The binder covers a patch of a DinB family protein from Collimonas that is built largely from loops. These present acidic side chains, exposed backbone and a run of hydrophobic and aromatic residues, while nearby helices contribute histidines and a tryptophan.

Target sequence: MMQSYFESLASYHVWATAKILKHVDAISEEEYRRDCGLYFASIHGTLNHMLVGERNWYARIAGENSSIAPLDAELESRRDVLGQALSAASKRWGDWLSTHPQQKYDGDLRYTRASGEHAVAPFVAVLGHIFNHATHHRGQITAALTAMGHQCPELDFIYWAIATQQTEKNQ

Starting minibinder, 74 residues: GERRRERKYREFLRIQRRAMRELEESGEVEDAEAELAGSSPSFLRSLFDRYAAGSLSEARVSAFVKRAILYPDV

Computed backbone of the complex, before any changes:
Amino acid sequence: MMQSYFESLASYHVWATAKILKHVDAISEEEYRRDCGLYFASIHGTLNHMLVGERNWYARIAGENSSIAPLDAELESRRDVLGQALSAASKRWGDWLSTHPQQKYDGDLRYTRASGEHAVAPFVAVLGHIFNHATHHRGQITAALTAMGHQCPELDFIYWAIATQQTEKNQ
Amino acid sequence: GERRRERKYREFLRIQRRAMRELEESGEVEDAEAELAGSSPSFLRSLFDRYAAGSLSEARVSAFVKRAILYPDV
Repeated sequence: MMQSYFESLASYHVWATAKILKHVDAISEEEYRRDCGLYFASIHGTLNHMLVGERNWYARIAGENSSIAPLDAELESRRDVLGQALSAASKRWGDWLSTHPQQKYDGDLRYTRASGEHAVAPFVAVLGHIFNHATHHRGQITAALTAMGHQCPELDFIYWAIATQQTEKNQ
Repeated sequence: GERRRERKYREFLRIQRRAMRELEESGEVEDAEAELAGSSPSFLRSLFDRYAAGSLSEARVSAFVKRAILYPDV
């Protein structure tokens, strides 16, 4: 039901994160930092924004540290360190979901915006937003890779589902 | 130079002010200046730097300023 569906989204999120990072690692440093017209300018800026959003929402959901980074913060300046951080952050959602089987999905999440303002949103919408937000920005990165003439990964959700099914059959 | 960068900054401020006025006149926001003040100062500085460098058009600056006003940081 809701928990098992979100566990699938979390598993896809790890798979997709690994795929996009592999392709990003293959481009030159100039291309990685080039202003290609994105809202956060470059692939580097977009990946940092993804890490900011992911960490801010995890802190809000898990009830951790209330310090919320600005959405355009550069959390990591090195491509390799940022990739490790994104990989690690992506894996936290499956762990959180598996350790919270009693979570009520029809309630609200109360949180603090980056500005310090208090806010409220439906919990299920916040959890869905986290995975949707990452997919949105991965789409921006694949478009940038394509525009630069690079091969990009195919990240449709169904390819994750097929790959997972094939692994299960081969066991 | 410094004079070119100063001219670009005045242009950027006019673009920003026009974007704010358009949103207020359409009724999409009550106080665009207040909403924009809630945005990260480093983000607005980055928009200006990109405009001054020629990597961001006037139309794109306007669009990103409006987005920042309409969709406050979460």

At the outset, the binder's Phe43, Phe64 and Arg67 gather around target Tyr39. Binder Arg50 and Ser55 engage target Asp35, binder Ser40 and Ser42 hydrogen-bond to target Asp72, and the binder's C-terminal tail lies against target Trp57 and Leu71.

Each step applies changes to the best design so far, called the reference. All structures and outcomes are computational predictions for the interface, and none is measured.

## Step 1: F43N and V74L

F43N with V74L gives a much poorer predicted binder. In the reference, binder Phe43 rests on target Tyr39 and Asp72, and binder Val74 on target Trp57. The variant cannot be placed reliably. Losing the aromatic ring or lengthening the terminal side chain could each be responsible.

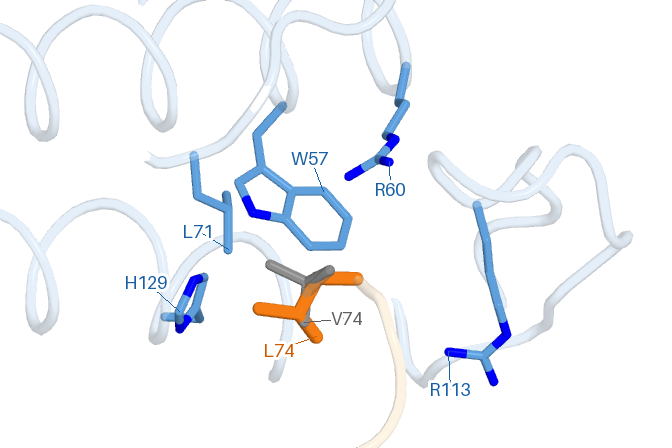
V74L is shown with the old side chain in gray, the new one in orange, and target Trp57, Arg60, Leu71, Arg113 and His129 in blue. The close-ups each come from a single predicted structure, whose polar contacts are dashed; a bond that most other predictions lack is treated as absent in the text.

## Step 2: F43I and D73V

With F43I and D73V, predicted affinity decreases. Binder Ile43 still meets target Tyr39 and Asp72, and binder Val73 extends its packing from target Leu71 to Ala114 and Ser115. However, target Asp72 loses its hydrogen bonds to binder Ser40 and the backbone at position 43, which may outweigh the added packing.

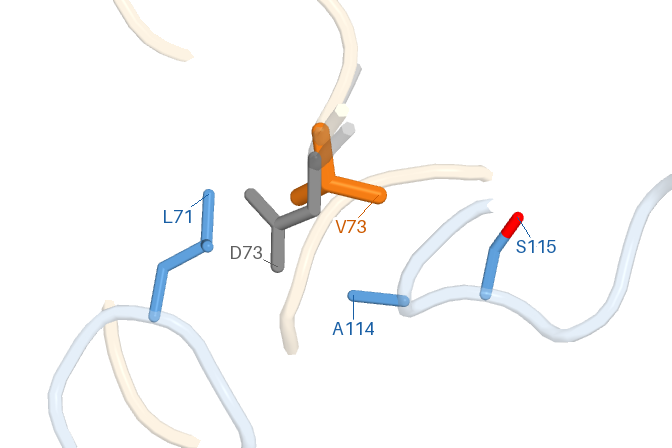
D73V is shown with target Leu71, Ala114 and Ser115.

## Step 3: S42N and R67L

The predicted effect of S42N and R67L is negative. Binder Leu67 preserves the arginine's contact with target Tyr39, but binder Asn42 only grazes target Asp72, where serine made a hydrogen bond. Binder Phe43 also stops packing against that aspartate, and the tail loses a backbone bond to target Ala114, suggesting a looser fit.

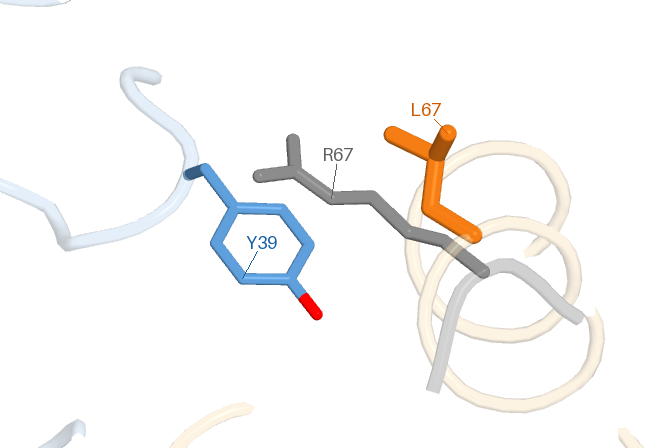
R67L is shown beside target Tyr39.

## Step 4: S40Y and S55K

S40Y and S55K leave predicted affinity essentially unchanged. Binder Tyr40 trades a hydrogen bond to target Asp72 for packing against Leu71, while binder Lys55 touches target Asp35 without the serine's hydrogen bond. In the tail, Asp73 gains bonds to the backbone of target Ala114 and Ser115 as binder Val74 loses its own to Ala114. Gains and losses appear to cancel, and the starting design remains the reference.

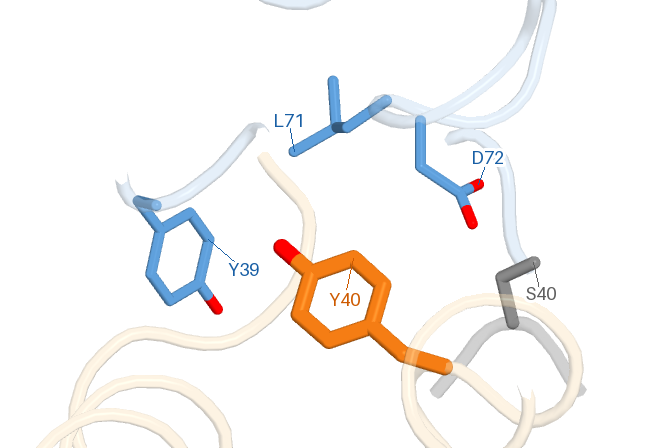
S40Y is shown with target Tyr39, Leu71 and Asp72.

## Step 5: E35R and P72Q

E35R with P72Q gives a better predicted binder. Neither new side chain has a stable target partner, so direct contacts do not explain the result. Binder Asp73 leaves target Leu71 and bonds to the backbone of Ser115, while binder Val74 loses its bond to target Ala114. Removing the proline may let the tail resettle. Both changes enter the reference.

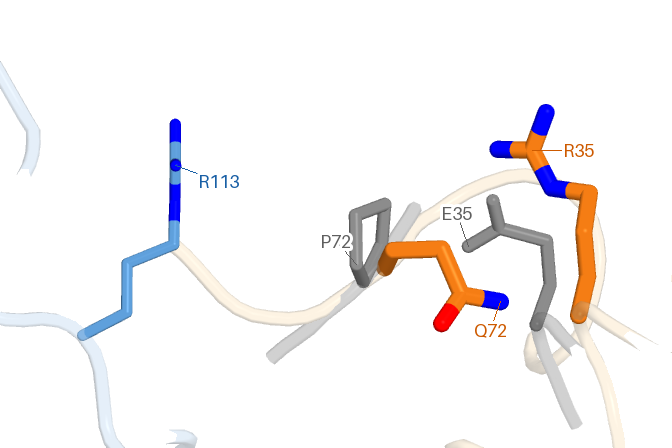
P72Q and E35R are shown with target Arg113.

## Step 6: F43L, R60Y and F64I

Under F43L, R60Y and F64I, the modelled interface deteriorates sharply. Both binder phenylalanines lie against target Tyr39 in the reference, whereas binder Arg60 only brushes target Gly37. No dependable pose emerges for the variant. Smaller aliphatic side chains may be unable to replace the broad rings, although the three changes cannot be separated.

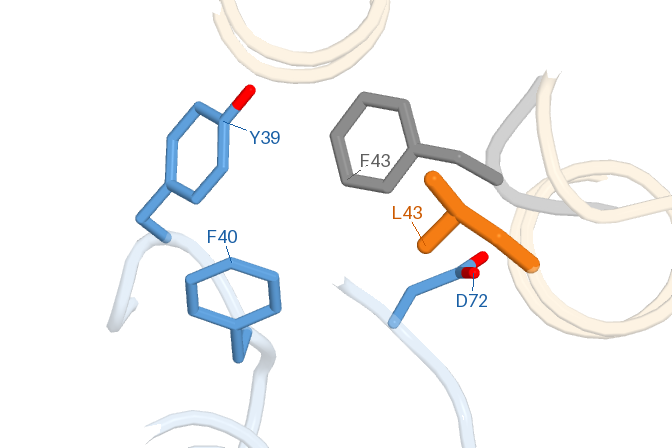
F43L is shown with target Tyr39, Phe40 and Asp72.

## Step 7: R50N and S55K

R50N and S55K are predicted to diminish binding greatly. Binder Arg50 forms a salt bridge with target Asp35 and hydrogen bonds to the backbone of Leu38 and Tyr39. Asparagine has neither the charge nor the reach, and the variant's placement is uncertain. Since S55K is tolerated alongside S40Y in step 4, R50N is the likelier cause.

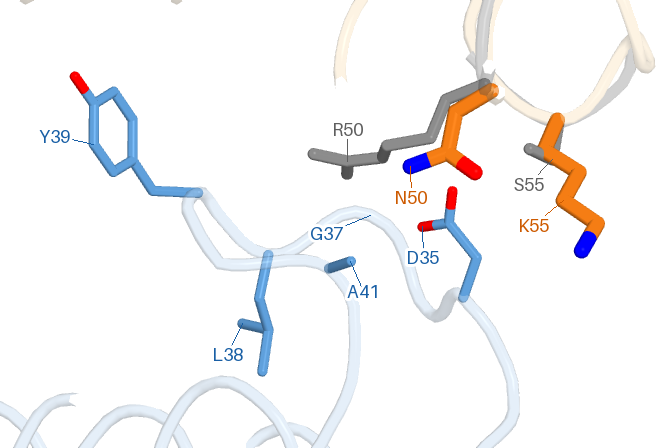
R50N and S55K are laid onto the reference pose, with target Asp35, Gly37, Leu38, Tyr39 and Ala41.

## Step 8: F43Y and D73N

With F43Y and D73N, predicted affinity decreases steeply. Both changes look conservative, yet the binder finds no convincing position. The added hydroxyl may fit badly where binder Phe43 meets target Tyr39 and Asp72. Alternatively, the tail may need the charge of Asp73, which lies against target Arg113 and bonds to the backbone of Ala114 and Ser115.

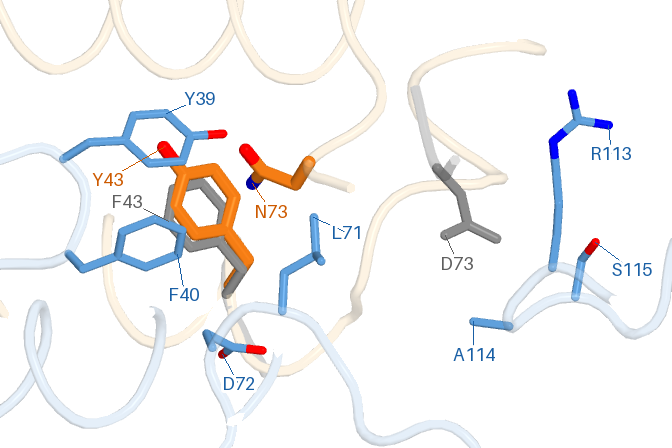
D73N and F43Y are laid onto the reference pose, with target Tyr39, Phe40, Leu71, Asp72, Arg113, Ala114 and Ser115.

## Step 9: S42R and F64I

S42R and F64I have a strongly negative predicted effect. A long, charged side chain replaces the small serine bonded to target Asp72, and a branched one replaces the ring covering target Leu38 and Tyr39. Crowding and lost packing are both plausible, but the complex is too uncertain to distinguish them.

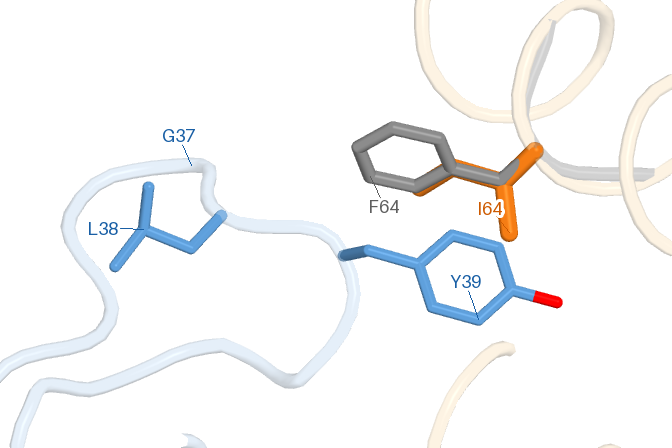
F64I is shown with target Gly37, Leu38 and Tyr39.

## Step 10: S42K and F64Y

Combining S42K and F64Y yields a far poorer predicted binder. Lysine could in principle pair with target Asp72, and tyrosine keeps a ring for target Leu38 and Tyr39, but no reliable complex results. Binder position 42 may lack room, or the hydroxyl at position 64 may be buried without a partner.

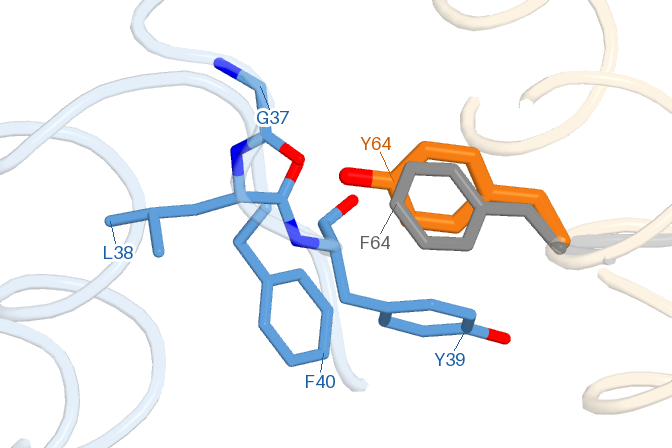
F64Y is shown with target Gly37, Leu38, Tyr39 and Phe40.

## Step 11: S42E and R50H

After S42E and R50H, the modelled interface deteriorates severely, leaving the pose unresolved. Glutamate would bring a like charge toward target Asp72, the serine's partner. Histidine, shorter than arginine and mostly neutral, is unlikely to span target Asp35 and the neighbouring backbone.

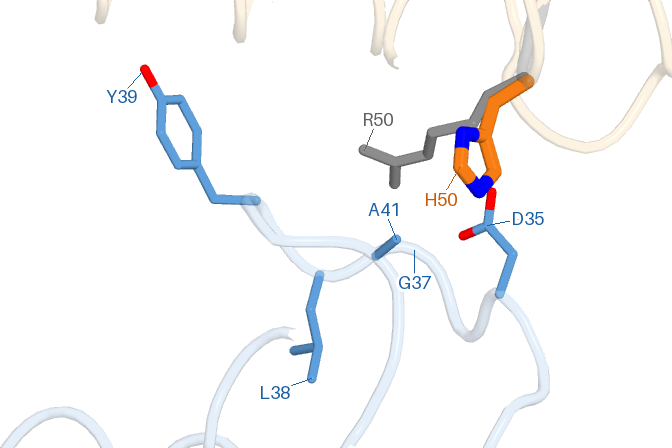
R50H is laid onto the reference pose, with target Asp35, Gly37, Leu38, Tyr39 and Ala41.

## Step 12: R67F and V74R

R67F and V74R are predicted to diminish binding substantially. The binder shifts, with Phe67 retaining the contact with target Tyr39. Binder Arg74 gives up the valine's packing against target Trp57, meets target Tyr39 and Phe40, and hydrogen-bonds to His137. Binder Asp73 exchanges its bond to target Ser115 for bonds to Tyr111 and Arg113, and binder Ser55 loses packing against target Asp35. These contacts do not readily explain so large a decline.

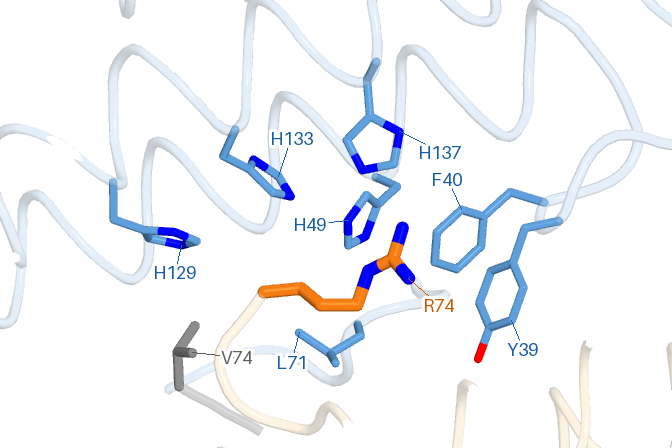
V74R is shown with the old binder laid onto the new pose, among target Tyr39, Phe40, His49, Leu71, His129, His133 and His137.

## Step 13: S42H, R50L and S55L

The predicted effect of S42H, R50L and S55L is heavily negative, and the binder has no trustworthy placement. The leucines remove both polar partners of target Asp35, while histidine adds bulk beside target Asp72. Facing a carboxylate with hydrocarbon is probably part of the cost.

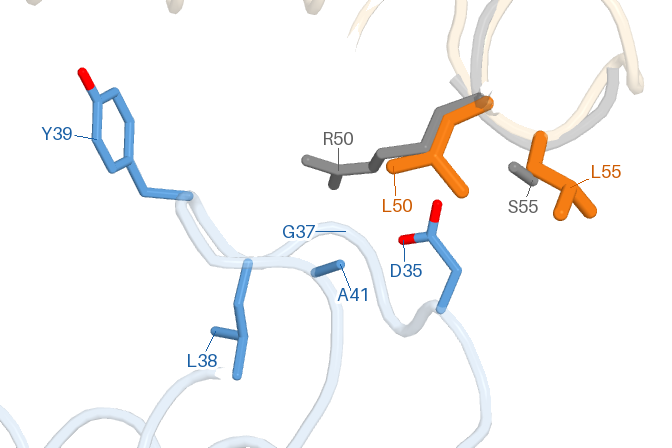
R50L and S55L are laid onto the reference pose, with target Asp35, Gly37, Leu38, Tyr39 and Ala41.

## Step 14: S46R and V74S

With S46R and V74S, predicted affinity increases. Binder Ser46 has no lasting contact, whereas arginine reaches target Asp72, forming a salt bridge and bonding to its backbone. Binder Ser74 replaces the valine's packing against target Trp57 with hydrogen bonds, from its side chain to target His49 and His133 and from its backbone to Trp57, His129 and His133. A small polar residue seems to suit this histidine cluster.

Binder Ala68 also gains a backbone bond to target Tyr39, and binder Asp73 trades target Ser115 for bonds to Tyr111 and Arg113. Either change could drive the gain, and both are carried forward.

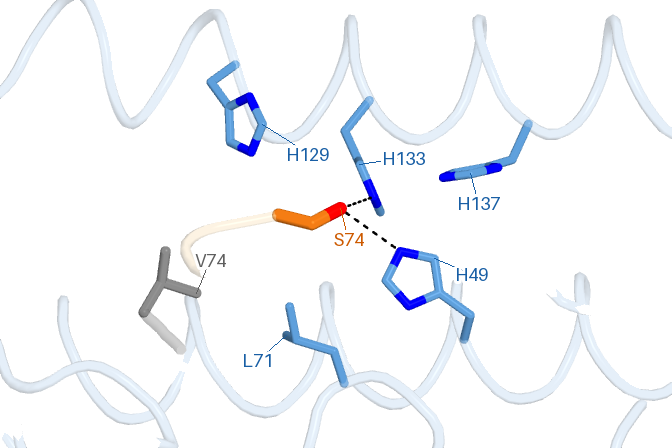
V74S is shown with the old binder laid onto the new pose, among target His49, Leu71, His129, His133 and His137.

## Step 15: R50L, L56Q and A68V

R50L, L56Q and A68V produce a much poorer predicted binder. Binder Leu50 keeps none of the arginine's contacts, Gln56 loses a marginal approach to target Gly37, and binder Val68 merely skims target Tyr39 instead of bonding to it. The binder moves, and its Arg46 releases target Asp72. New contacts from binder Ser40 and Asp73 apparently cannot offset the loss of salt bridges on both acidic loops.

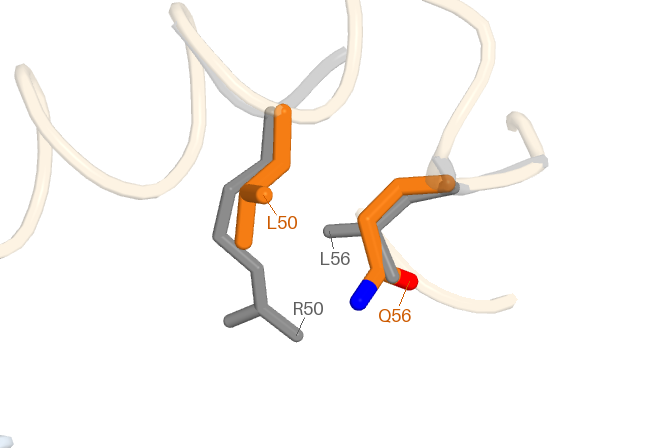
R50L and L56Q are shown with the old binder laid onto the new pose.

## Step 16: G38E and F64R

With G38E and F64R, the modelled interface deteriorates drastically and the pose becomes uncertain. Binder Gly38, which only just reaches target Ser115, acquires bulk and charge. Arginine at binder position 64 would put a charge against target Leu38 and Tyr39, a surface probably better matched by phenylalanine.

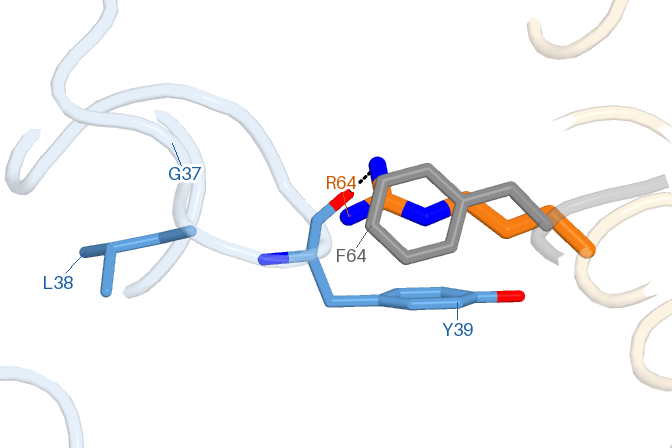
F64R is shown with target Gly37, Leu38 and Tyr39.

## Step 17: D31N, G38A and S39Q

D31N, G38A and S39Q are predicted to boost binding. Binder Ala38 now rests against target Ser115, binder Gln39 lightly touches target Tyr39, Pro70 and Asp72, and binder position 31 still has no stable partner. Target Asp72 gains a hydrogen bond from the backbone of binder Ser40 and loses those from Ser42 and Phe43. Alanine may fill a small gap and steady its helix, but its contribution is not isolated. All three changes join the reference.

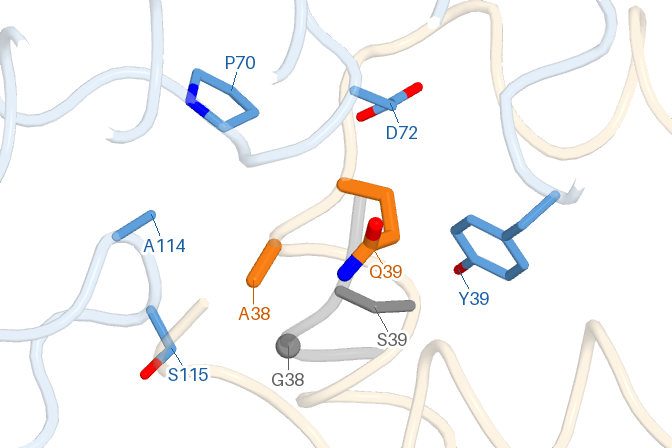
G38A and S39Q are shown with target Tyr39, Pro70, Asp72, Ala114 and Ser115.

## Step 18: R50N and R67I

Following R50N and R67I, predicted affinity decreases greatly, and no credible pose remains. Asparagine again removes the charge that pairs with target Asp35, while isoleucine may fit target Tyr39 less well than binder Arg67 does. The reference is retained.

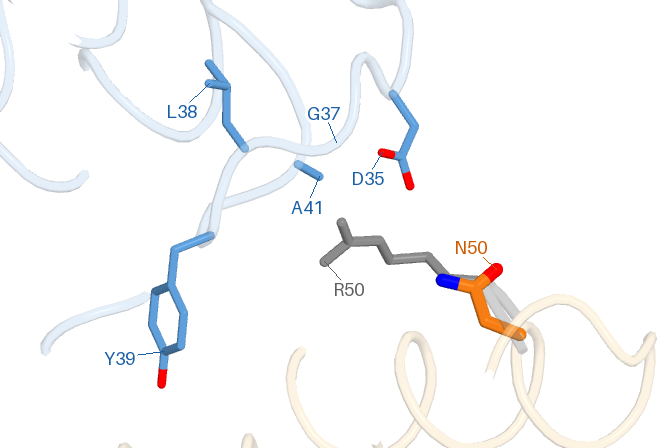
R50N is shown with target Asp35, Gly37, Leu38, Tyr39 and Ala41.

## The resulting design and the target's preferences

The best design overall comes from step 17. It carries D31N, E35R, G38A, S39Q, S46R, P72Q and V74S, and is a far better predicted binder than the start, with a confidently modelled interface.

Final sequence: GERRRERKYREFLRIQRRAMRELEESGEVENAEARLAAQSPSFLRRLFDRYAAGSLSEARVSAFVKRAILYQDS

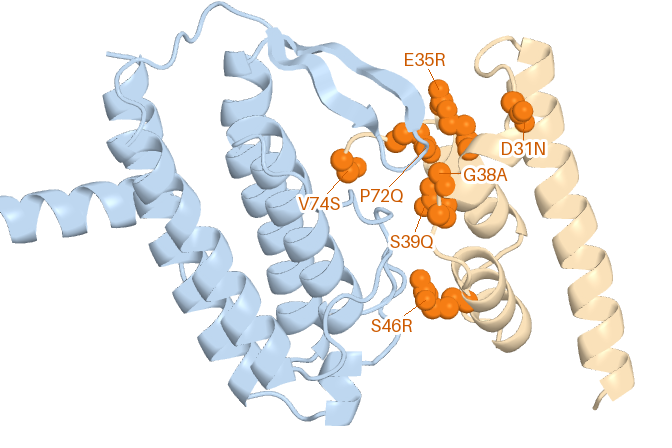
The final complex is shown with the target in pale blue, the binder in pale orange, and side chains that differ from the start as orange spheres.

The predictions favor a binder that surrounds target Tyr39 and supplies an arginine to each flanking aspartate. Binder Phe43 and Phe64, supported by Arg67, provide the packing. Binder Arg50 holds target Asp35 and the adjacent backbone, while binder Arg46 and Ser40 hold target Asp72.

Toward the other end of the site, the favored design has Ala38 against target Ser115, an acidic Asp73 for target Tyr111 and Arg113, and a small polar Ser74. In the final model, that serine bonds to target Trp57 and His129 through its backbone, so its size may matter more than its hydroxyl. Binder Gln72 now lies against target Arg113, and binder Arg35 pairs with target Glu117 despite the like charge of Arg113 nearby.

The predictions disfavor replacing binder Phe43, Arg50 or Phe64, even with similar residues. They also disfavor enlarging Ser42, exchanging Arg67 for a hydrophobic residue, neutralizing Asp73 or adding bulk at position 74. Because every step combines changes, these preferences are inferred from recurring patterns rather than established for single residues.